# Mutating a minibinder against a Pleosporales protein

How does a small helical protein cover a surface where nonpolar side chains lie among acids and bases, whose charges are costly to remove from water? The site in question belongs to a nucleoside 2-deoxyribosyltransferase domain-containing protein from Pleosporales, and the binder has 73 residues.

Target sequence: MSSSEASSRCTIHFPPERPKVTQPSVIAYGTIEPSSTDNWTTRLSASLSDLPVTILNPRCNAWDSTWNEDINFPPFKEQVDWEMDYADVADVIVFYFKPGTPCPVSLLELGMYVGIFKGKVVVCCPQGFNKKGNVDIVCTRFGVTMAEDLEKLNTVVRGRLEKLLGNT

Starting binder: MDEIEKRKKEIQDELEAEKKRINRYGQIAFKLLKEGKLTKEEYEVVYELYYAAMKTIEEVAKEHGVEMKSGYR

In silico complex, binder last:
């Protein structure tokens, strides 16, 4: 006996959780901001909270100084596997490159995902990000949708998820 | 100046962990190329961003006065 109520709510998952994703979904890569409770991904999540969608966030909560001493991260391999597995599952893959921050892992993930997950990727890389030239060239070459700021990024993501919800 | 040394060590550890992740993703991308899931042209983009990512790590290390370990980790 299954309940449909669980599938009608916005859900948010972090590694090492491995949910069975049954709703339109988005995974968020990019700049990791210091606060675990008020960052661009929490604002994206809040902007989607009224939709029956799944948000996949690879951010590891072990960065929280109060949590680090109990259970650290998932093993390094498990973190990478989680990120790859859920990039494959997600309907929308988001990258945010905040000016003034380094994002070396996210740059490589962008390079991989524009090739293997064509059509899923949406990028926000405002003026001032150190490697914006590299990001822009790649996004132009692969026809990746670019948003000029976070408000527009959130609007694009919401629109894609709403379209998927209308198709179901 | 224990606090300054602690902060530099934290940054070094983070950058070394990021290097390991970048190299792991590079291995995965090469496997995808061999399996035909990436074209050669697509793999070249991965390599271009791999280089940009490693350069970013070097720039951050320099900015914070951090020495990176040699490249097997």
């Amino acid at each position: 006996m299954s309940s449909s109520e669980a599938s009608s709510r916005c859900t948010i998952h972090f590694p090492p959780e491995r949910p069975k994703v049954t709703q339109p979904s988005v995974i968020a890569y990019g700049t990791i901001e210091p606060s675990s409770t008020d960052n661009w991904t929490t604002r994206l999540s809040a902007s989607l909270s009224d939709l029956p969608v799944t948000i996949l966030n690879p951010r590891c909560n072990a960065w929280d100084s109060t949590w680090n001493e109990d259970i650290n991260f998932p093993p390094f391999k498990e973190q990478v596997d989680w990120e790859m597995d859920y990039a494959d599952v997600a309907d929308v893959i988001v990258f945010y490159f905040k000016p003034g921050t380094p994002c070396p892992v996210s740059l490589l993930e962008l390079g991989m995902y524009v090739g293997i997950f064509k059509g899923k990727v949406v990028v926000c890389c405002p003026q001032g990000f150190n490697k914006k030239g590299n990001v822009d060239i790649v996004c132009t070459r692969f026809g990746v949708t670019m948003a000029e700021d976070l408000e527009k990024l959130n609007t694009v993501v919401r629109g894609r998820l709403e379209k998927l919800l209308g198709n179901t | 100046m224990d606090e300054i040394e602690k902060r530099k060590k934290e940054i070094q550890d983070e950058l070394e962990a990021e290097k390991k992740r970048i190299n792991r993703y590079g291995q995965i991308a090469f496997k995808l190329l061999k399996e035909g899931k990436l074209t050669k042209e697509e793999y070249e983009v991965v390599y271009e961003l791999y280089y940009a990512a490693m350069k970013t790590i070097e720039e951050v290390a320099k900015e914070h006065g951090v020495e990176m370990k040699s490249g097997y980790r």

All structures and binding changes are computed, not measured, and reflect how a structure prediction model rates each variant's interface.

The binder's first helix runs across target F76, V80, V105 and L108, while its second reaches from target F142 to P102. Each design is made from the running best, initially the starting binder.

## Design 1: V45K

With V45K, predicted binding is much weaker. Binder V45, in the second helix, rests against target V138 and F142, whereas the lysine variant cannot be placed reliably. Burying a charge against these nonpolar side chains is the likely cost.

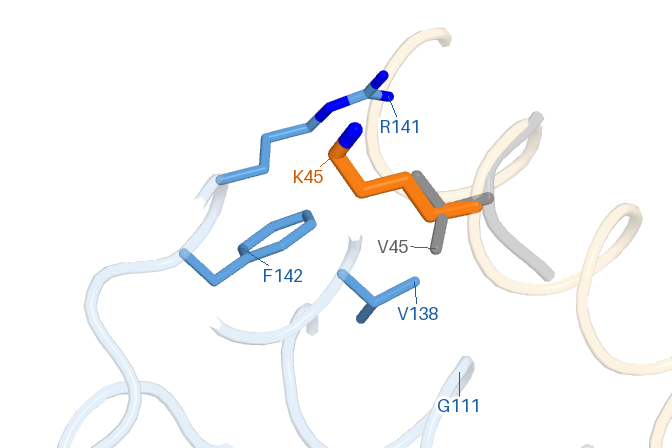
V45K laid onto the earlier pose, with the old side chain gray, the new one orange, and target G111, V138, R141 and F142 blue. Throughout, dashed lines are the polar contacts of just the one model drawn; the description keeps to bonds found in a majority of the models.

## Design 2: I22E/L38Q

I22E/L38Q is predicted to bind far worse. Binder I22, in the first helix, meets target P104, V105 and L108, and binder L38, in the connecting loop, covers target G115 and I116. With both made polar, the model finds no convincing arrangement. Lost hydrophobic contact is a plausible cause, though neither mutation can be singled out.

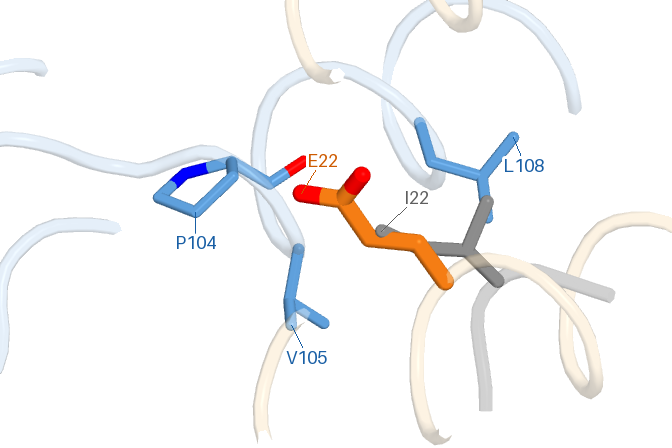
I22E beside target P104, V105 and L108.

## Design 3: E42K

Predicted affinity falls sharply with E42K. Binder E42, in the second helix, touches target G115 and F142 and forms a salt bridge with K118. Lysine leaves the binding geometry uncertain, probably because it turns that attraction into repulsion.

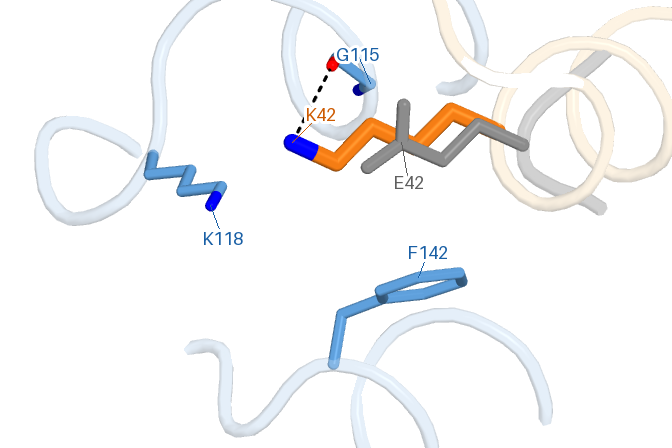
E42K with target G115, K118 and F142.

## Design 4: L38F/E42N

The predicted effect of L38F/E42N is negative. Binder F38 adds target M112 to the loop's contacts, while N42 keeps target G115 but loses F142 and the K118 salt bridge. Other contacts rearrange: binder E48 pairs with target R141, for example, and binder E59 loses its hydrogen bond to target N130. The missing charge at 42 may be responsible, but this pair does not isolate it.

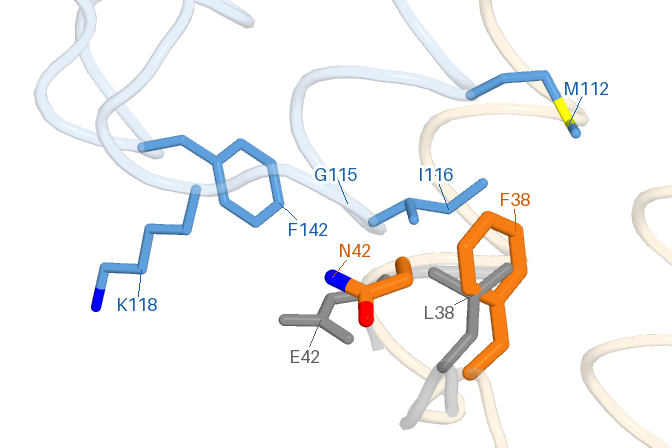
L38F/E42N among target M112, G115, I116, K118 and F142.

## Design 5: E18D

With E18D, predicted binding is stronger, and this becomes the running best. The shorter acid, in the first helix, touches target P104 and V105 just as glutamate does. A salt bridge appears between binder E48 and target R141, but it also appears in design 4, so the contacts do not clearly explain the gain.

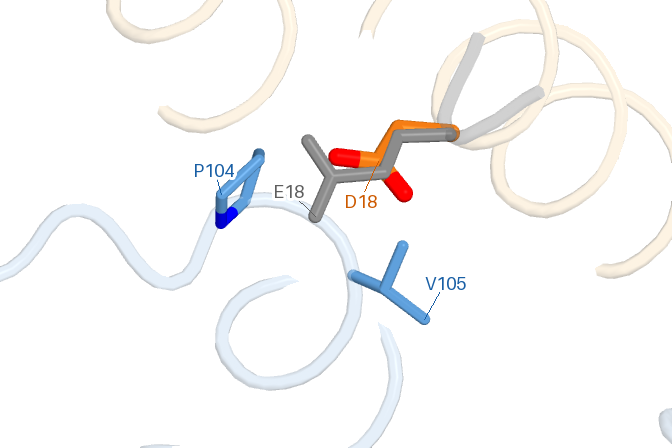
E18D next to target P104 and V105.

## Design 6: D18F

D18F is predicted to bind much worse than the running best. Phenylalanine still meets target P104 and V105, so no lost contact accounts for the drop. Since aspartate fares better than glutamate, and phenylalanine poorly, the position may have little room for bulk.

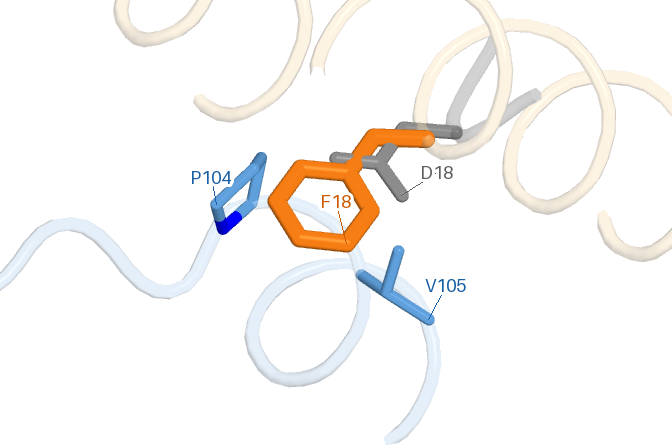
D18F next to target P104 and V105.

## Design 7: V45K

When V45K is made with D18 in place, predicted affinity falls steeply. Valine here touches target G111, V138 and F142, and lysine again yields no dependable complex. The repeat supports the inference that this patch needs a nonpolar partner.

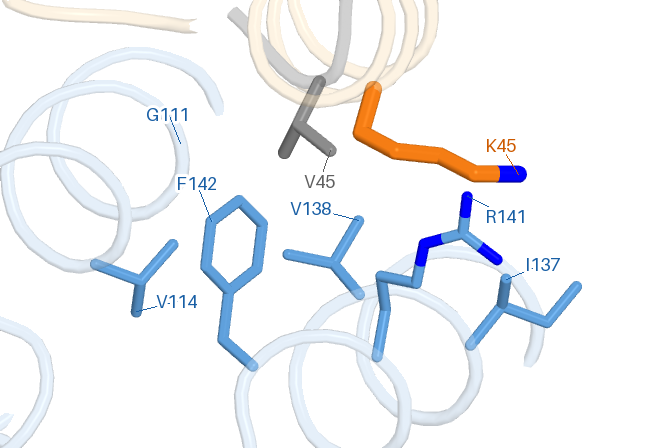
V45K amid target G111, V114, I137, V138, R141 and F142.

## Design 8: E42R

E42R has a strongly negative predicted effect. Arginine retains target G115 and F142 and even hydrogen-bonds to the G115 backbone, but it puts a positive charge beside K118, where glutamate makes a salt bridge. Binder E59 also loses its hydrogen bond to target N130. The new backbone bond apparently cannot pay for the charge reversal.

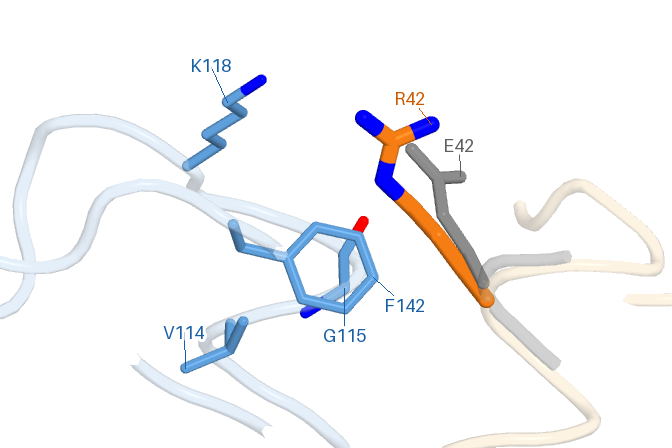
E42R with target V114, G115, K118 and F142.

## Design 9: R21M/L49M

Predicted affinity rises with R21M/L49M, and both mutations join E18D in the running best. In the first helix, M21 gives up arginine's salt bridges to target E83 and E109, keeps F76 and V105, and adds W63, Q79 and V80. In the second, M49 keeps target L107, G111 and V138 and trades L110 for N134.

Salt bridges in a sheltered site may barely repay the cost of shedding water, so broader nonpolar contact at 21 could be worth more. Either methionine, or both, could supply the gain.

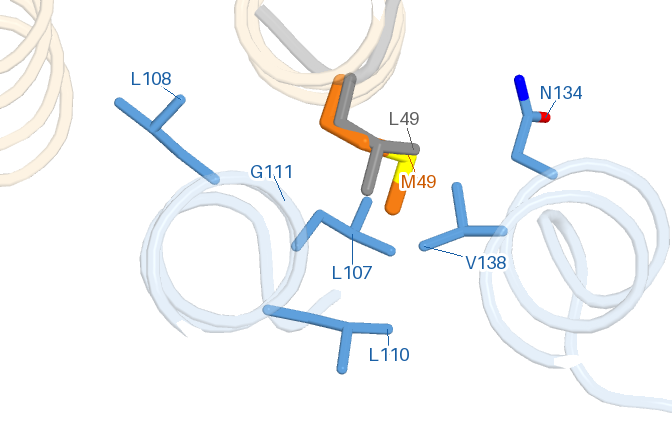
L49M among target L107, L108, L110, G111, N134 and V138.

## Design 10: A17N

A17N leaves predicted binding about the same and is not kept. Binder A17, in the first helix, contacts target W63, whereas asparagine only grazes F76. The alanine contact seems to contribute little.

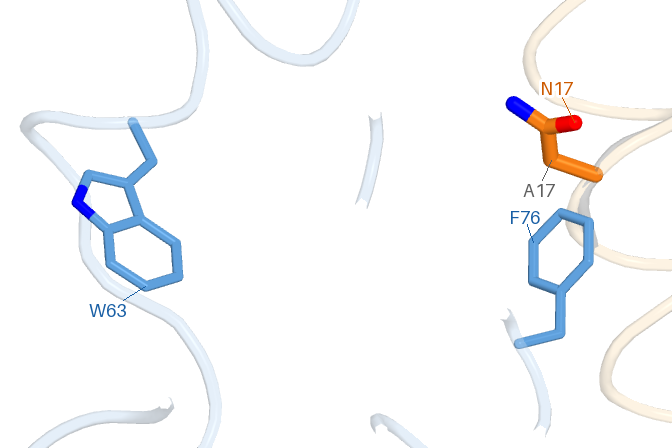
A17N near target W63 and F76.

## Design 11: A53E

A53E makes predicted binding far weaker. Binder A53, in the second helix, sits against target P104, and with glutamate the model cannot dock the binder with confidence. Added size, buried charge or both could disrupt this close approach.

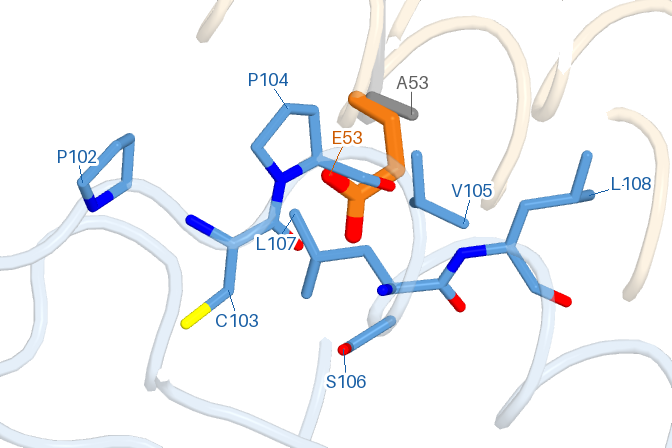
A53E laid onto the earlier pose, with target residues P102 through L108.

## Design 12: I22F

For I22F, predicted affinity falls a long way. The ring reaches the same target residues as isoleucine, P104, V105 and L108, so the contacts alone give no reason. A broad, rigid ring may fit less well than a branched aliphatic chain, although both are hydrophobic.

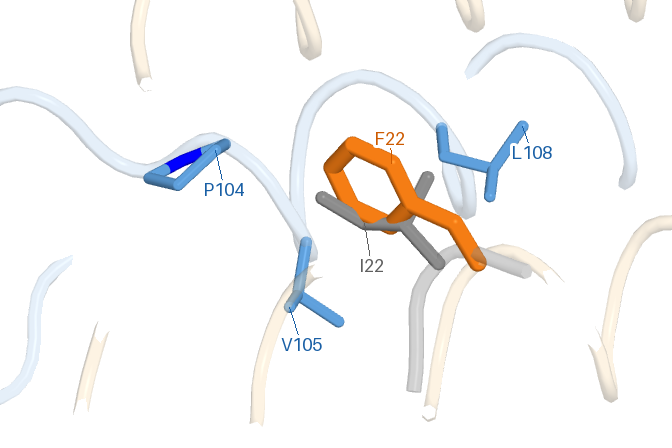
I22F beside target P104, V105 and L108.

## Design 13: L38F

The predicted effect of L38F is roughly neutral, and leucine stays. Phenylalanine in the loop keeps target I116 but lets go of G115. This tolerance points toward E42N as the liability in design 4, although the background differs.

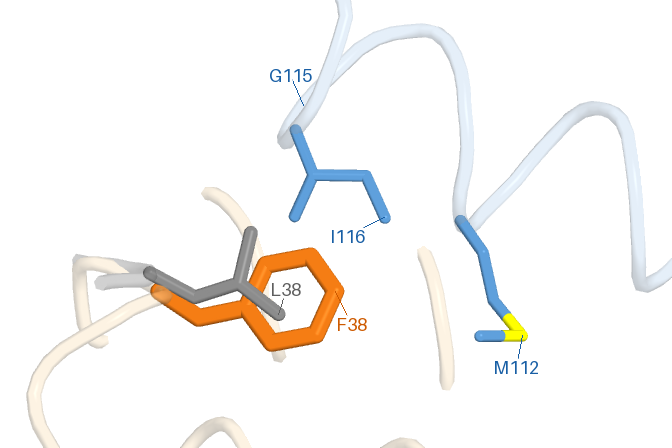
L38F with target M112, G115 and I116.

## Design 14: E42Y/M49I

E42Y/M49I is predicted to bind far worse, and no trustworthy placement emerges. Tyrosine removes the charge that pairs with target K118, while isoleucine puts a shorter, branched chain where methionine reaches target L107, G111, N134 and V138. Earlier results at 42 make tyrosine suspect, but isoleucine may also contribute.

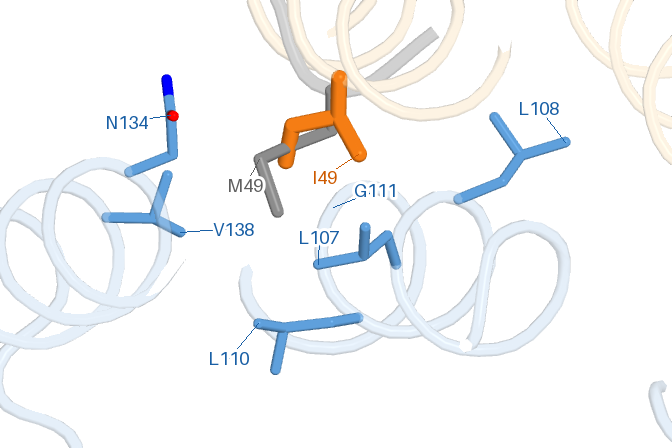
M49I among target L107, L108, L110, G111, N134 and V138.

## Design 15: Y25M

Predicted affinity holds steady with Y25M, which is not carried forward. Binder Y25, in the first helix, hydrogen-bonds to target E83 and E109. Methionine still touches target L108, E109 and M112 but loses those bonds and the V80 and M84 contacts, and binder Y50 parts from target L108. The hydrogen bonds appear to offer little net benefit.

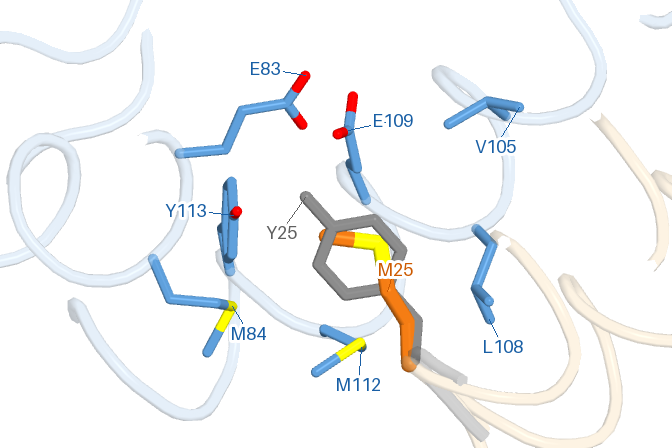
Y25M amid target E83, M84, V105, L108, E109, M112 and Y113.

## Design 16: K20R/E42D

K20R/E42D is predicted to bind about as well as the running best, which stands. In the first helix, R20 keeps target F76 and loses E69. Binder D42 preserves the contacts with target G115 and F142 and the K118 salt bridge, suggesting that charge matters more here than length.

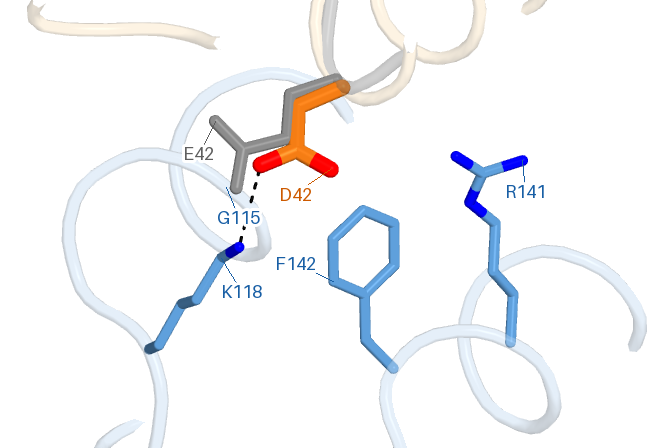
E42D with target G115, K118, R141 and F142.

## Design 17: M49E

With M49E, predicted binding is much weaker. Methionine lies against target L107, G111, N134 and V138, but glutamate finds no lasting partner. The binder shifts, and its M21 loses target F76. This largely nonpolar pocket probably cannot compensate a buried acid.

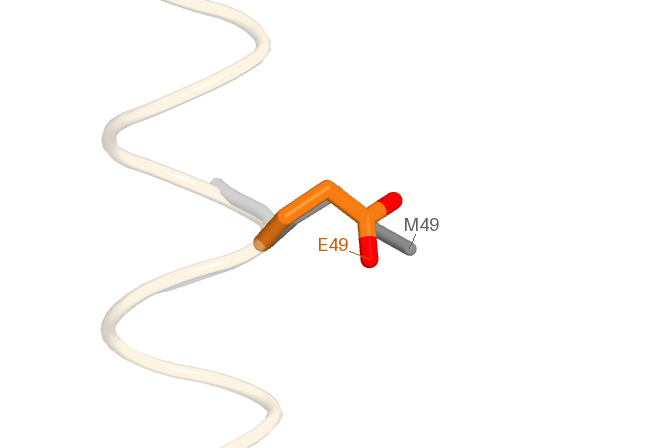
M49E with the old binder laid onto the new pose and no target residue near enough to draw.

## The overall best: E18D/R21M/L49M

Design 9 is the overall best. It has a confidently modelled interface and is predicted to bind far better than the start.

Final binder: MDEIEKRKKEIQDELEADKKMINRYGQIAFKLLKEGKLTKEEYEVVYEMYYAAMKTIEEVAKEHGVEMKSGYR

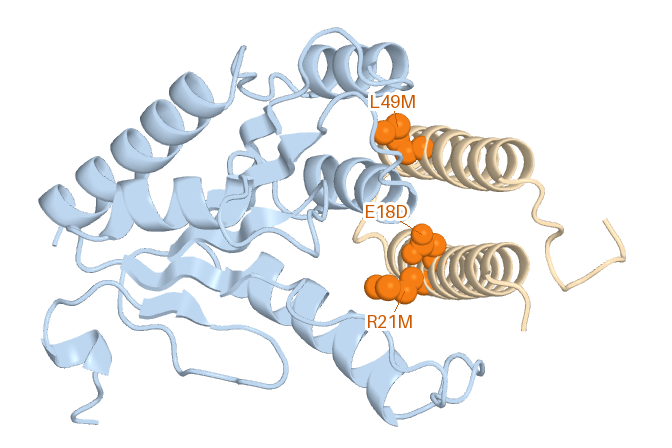
The final complex, with the target pale blue, the binder pale orange and the side chains changed by E18D/R21M/L49M as orange spheres.

## What this target wants

The predictions favor a well-fitted nonpolar core: binder I22 against target P104, V105 and L108, small A53 against target P104, and V45 against target V138 and F142. Methionines at binder 21 and 49 are favored as a pair, with their separate contributions unknown.

They also favor a short acid at binder 18 and an acid at 42, glutamate or aspartate, facing target K118. Binder positions 17, 20, 25 and 38 tolerate asparagine, arginine, methionine and phenylalanine, respectively, in the designs where predicted binding is unchanged.

The changes to avoid, by these predictions, are lysine at binder 45, glutamate at 49 or 53, a positive charge at 42, and a bulky ring at 18 or 22. Making 22 and 38 polar together is also disfavored.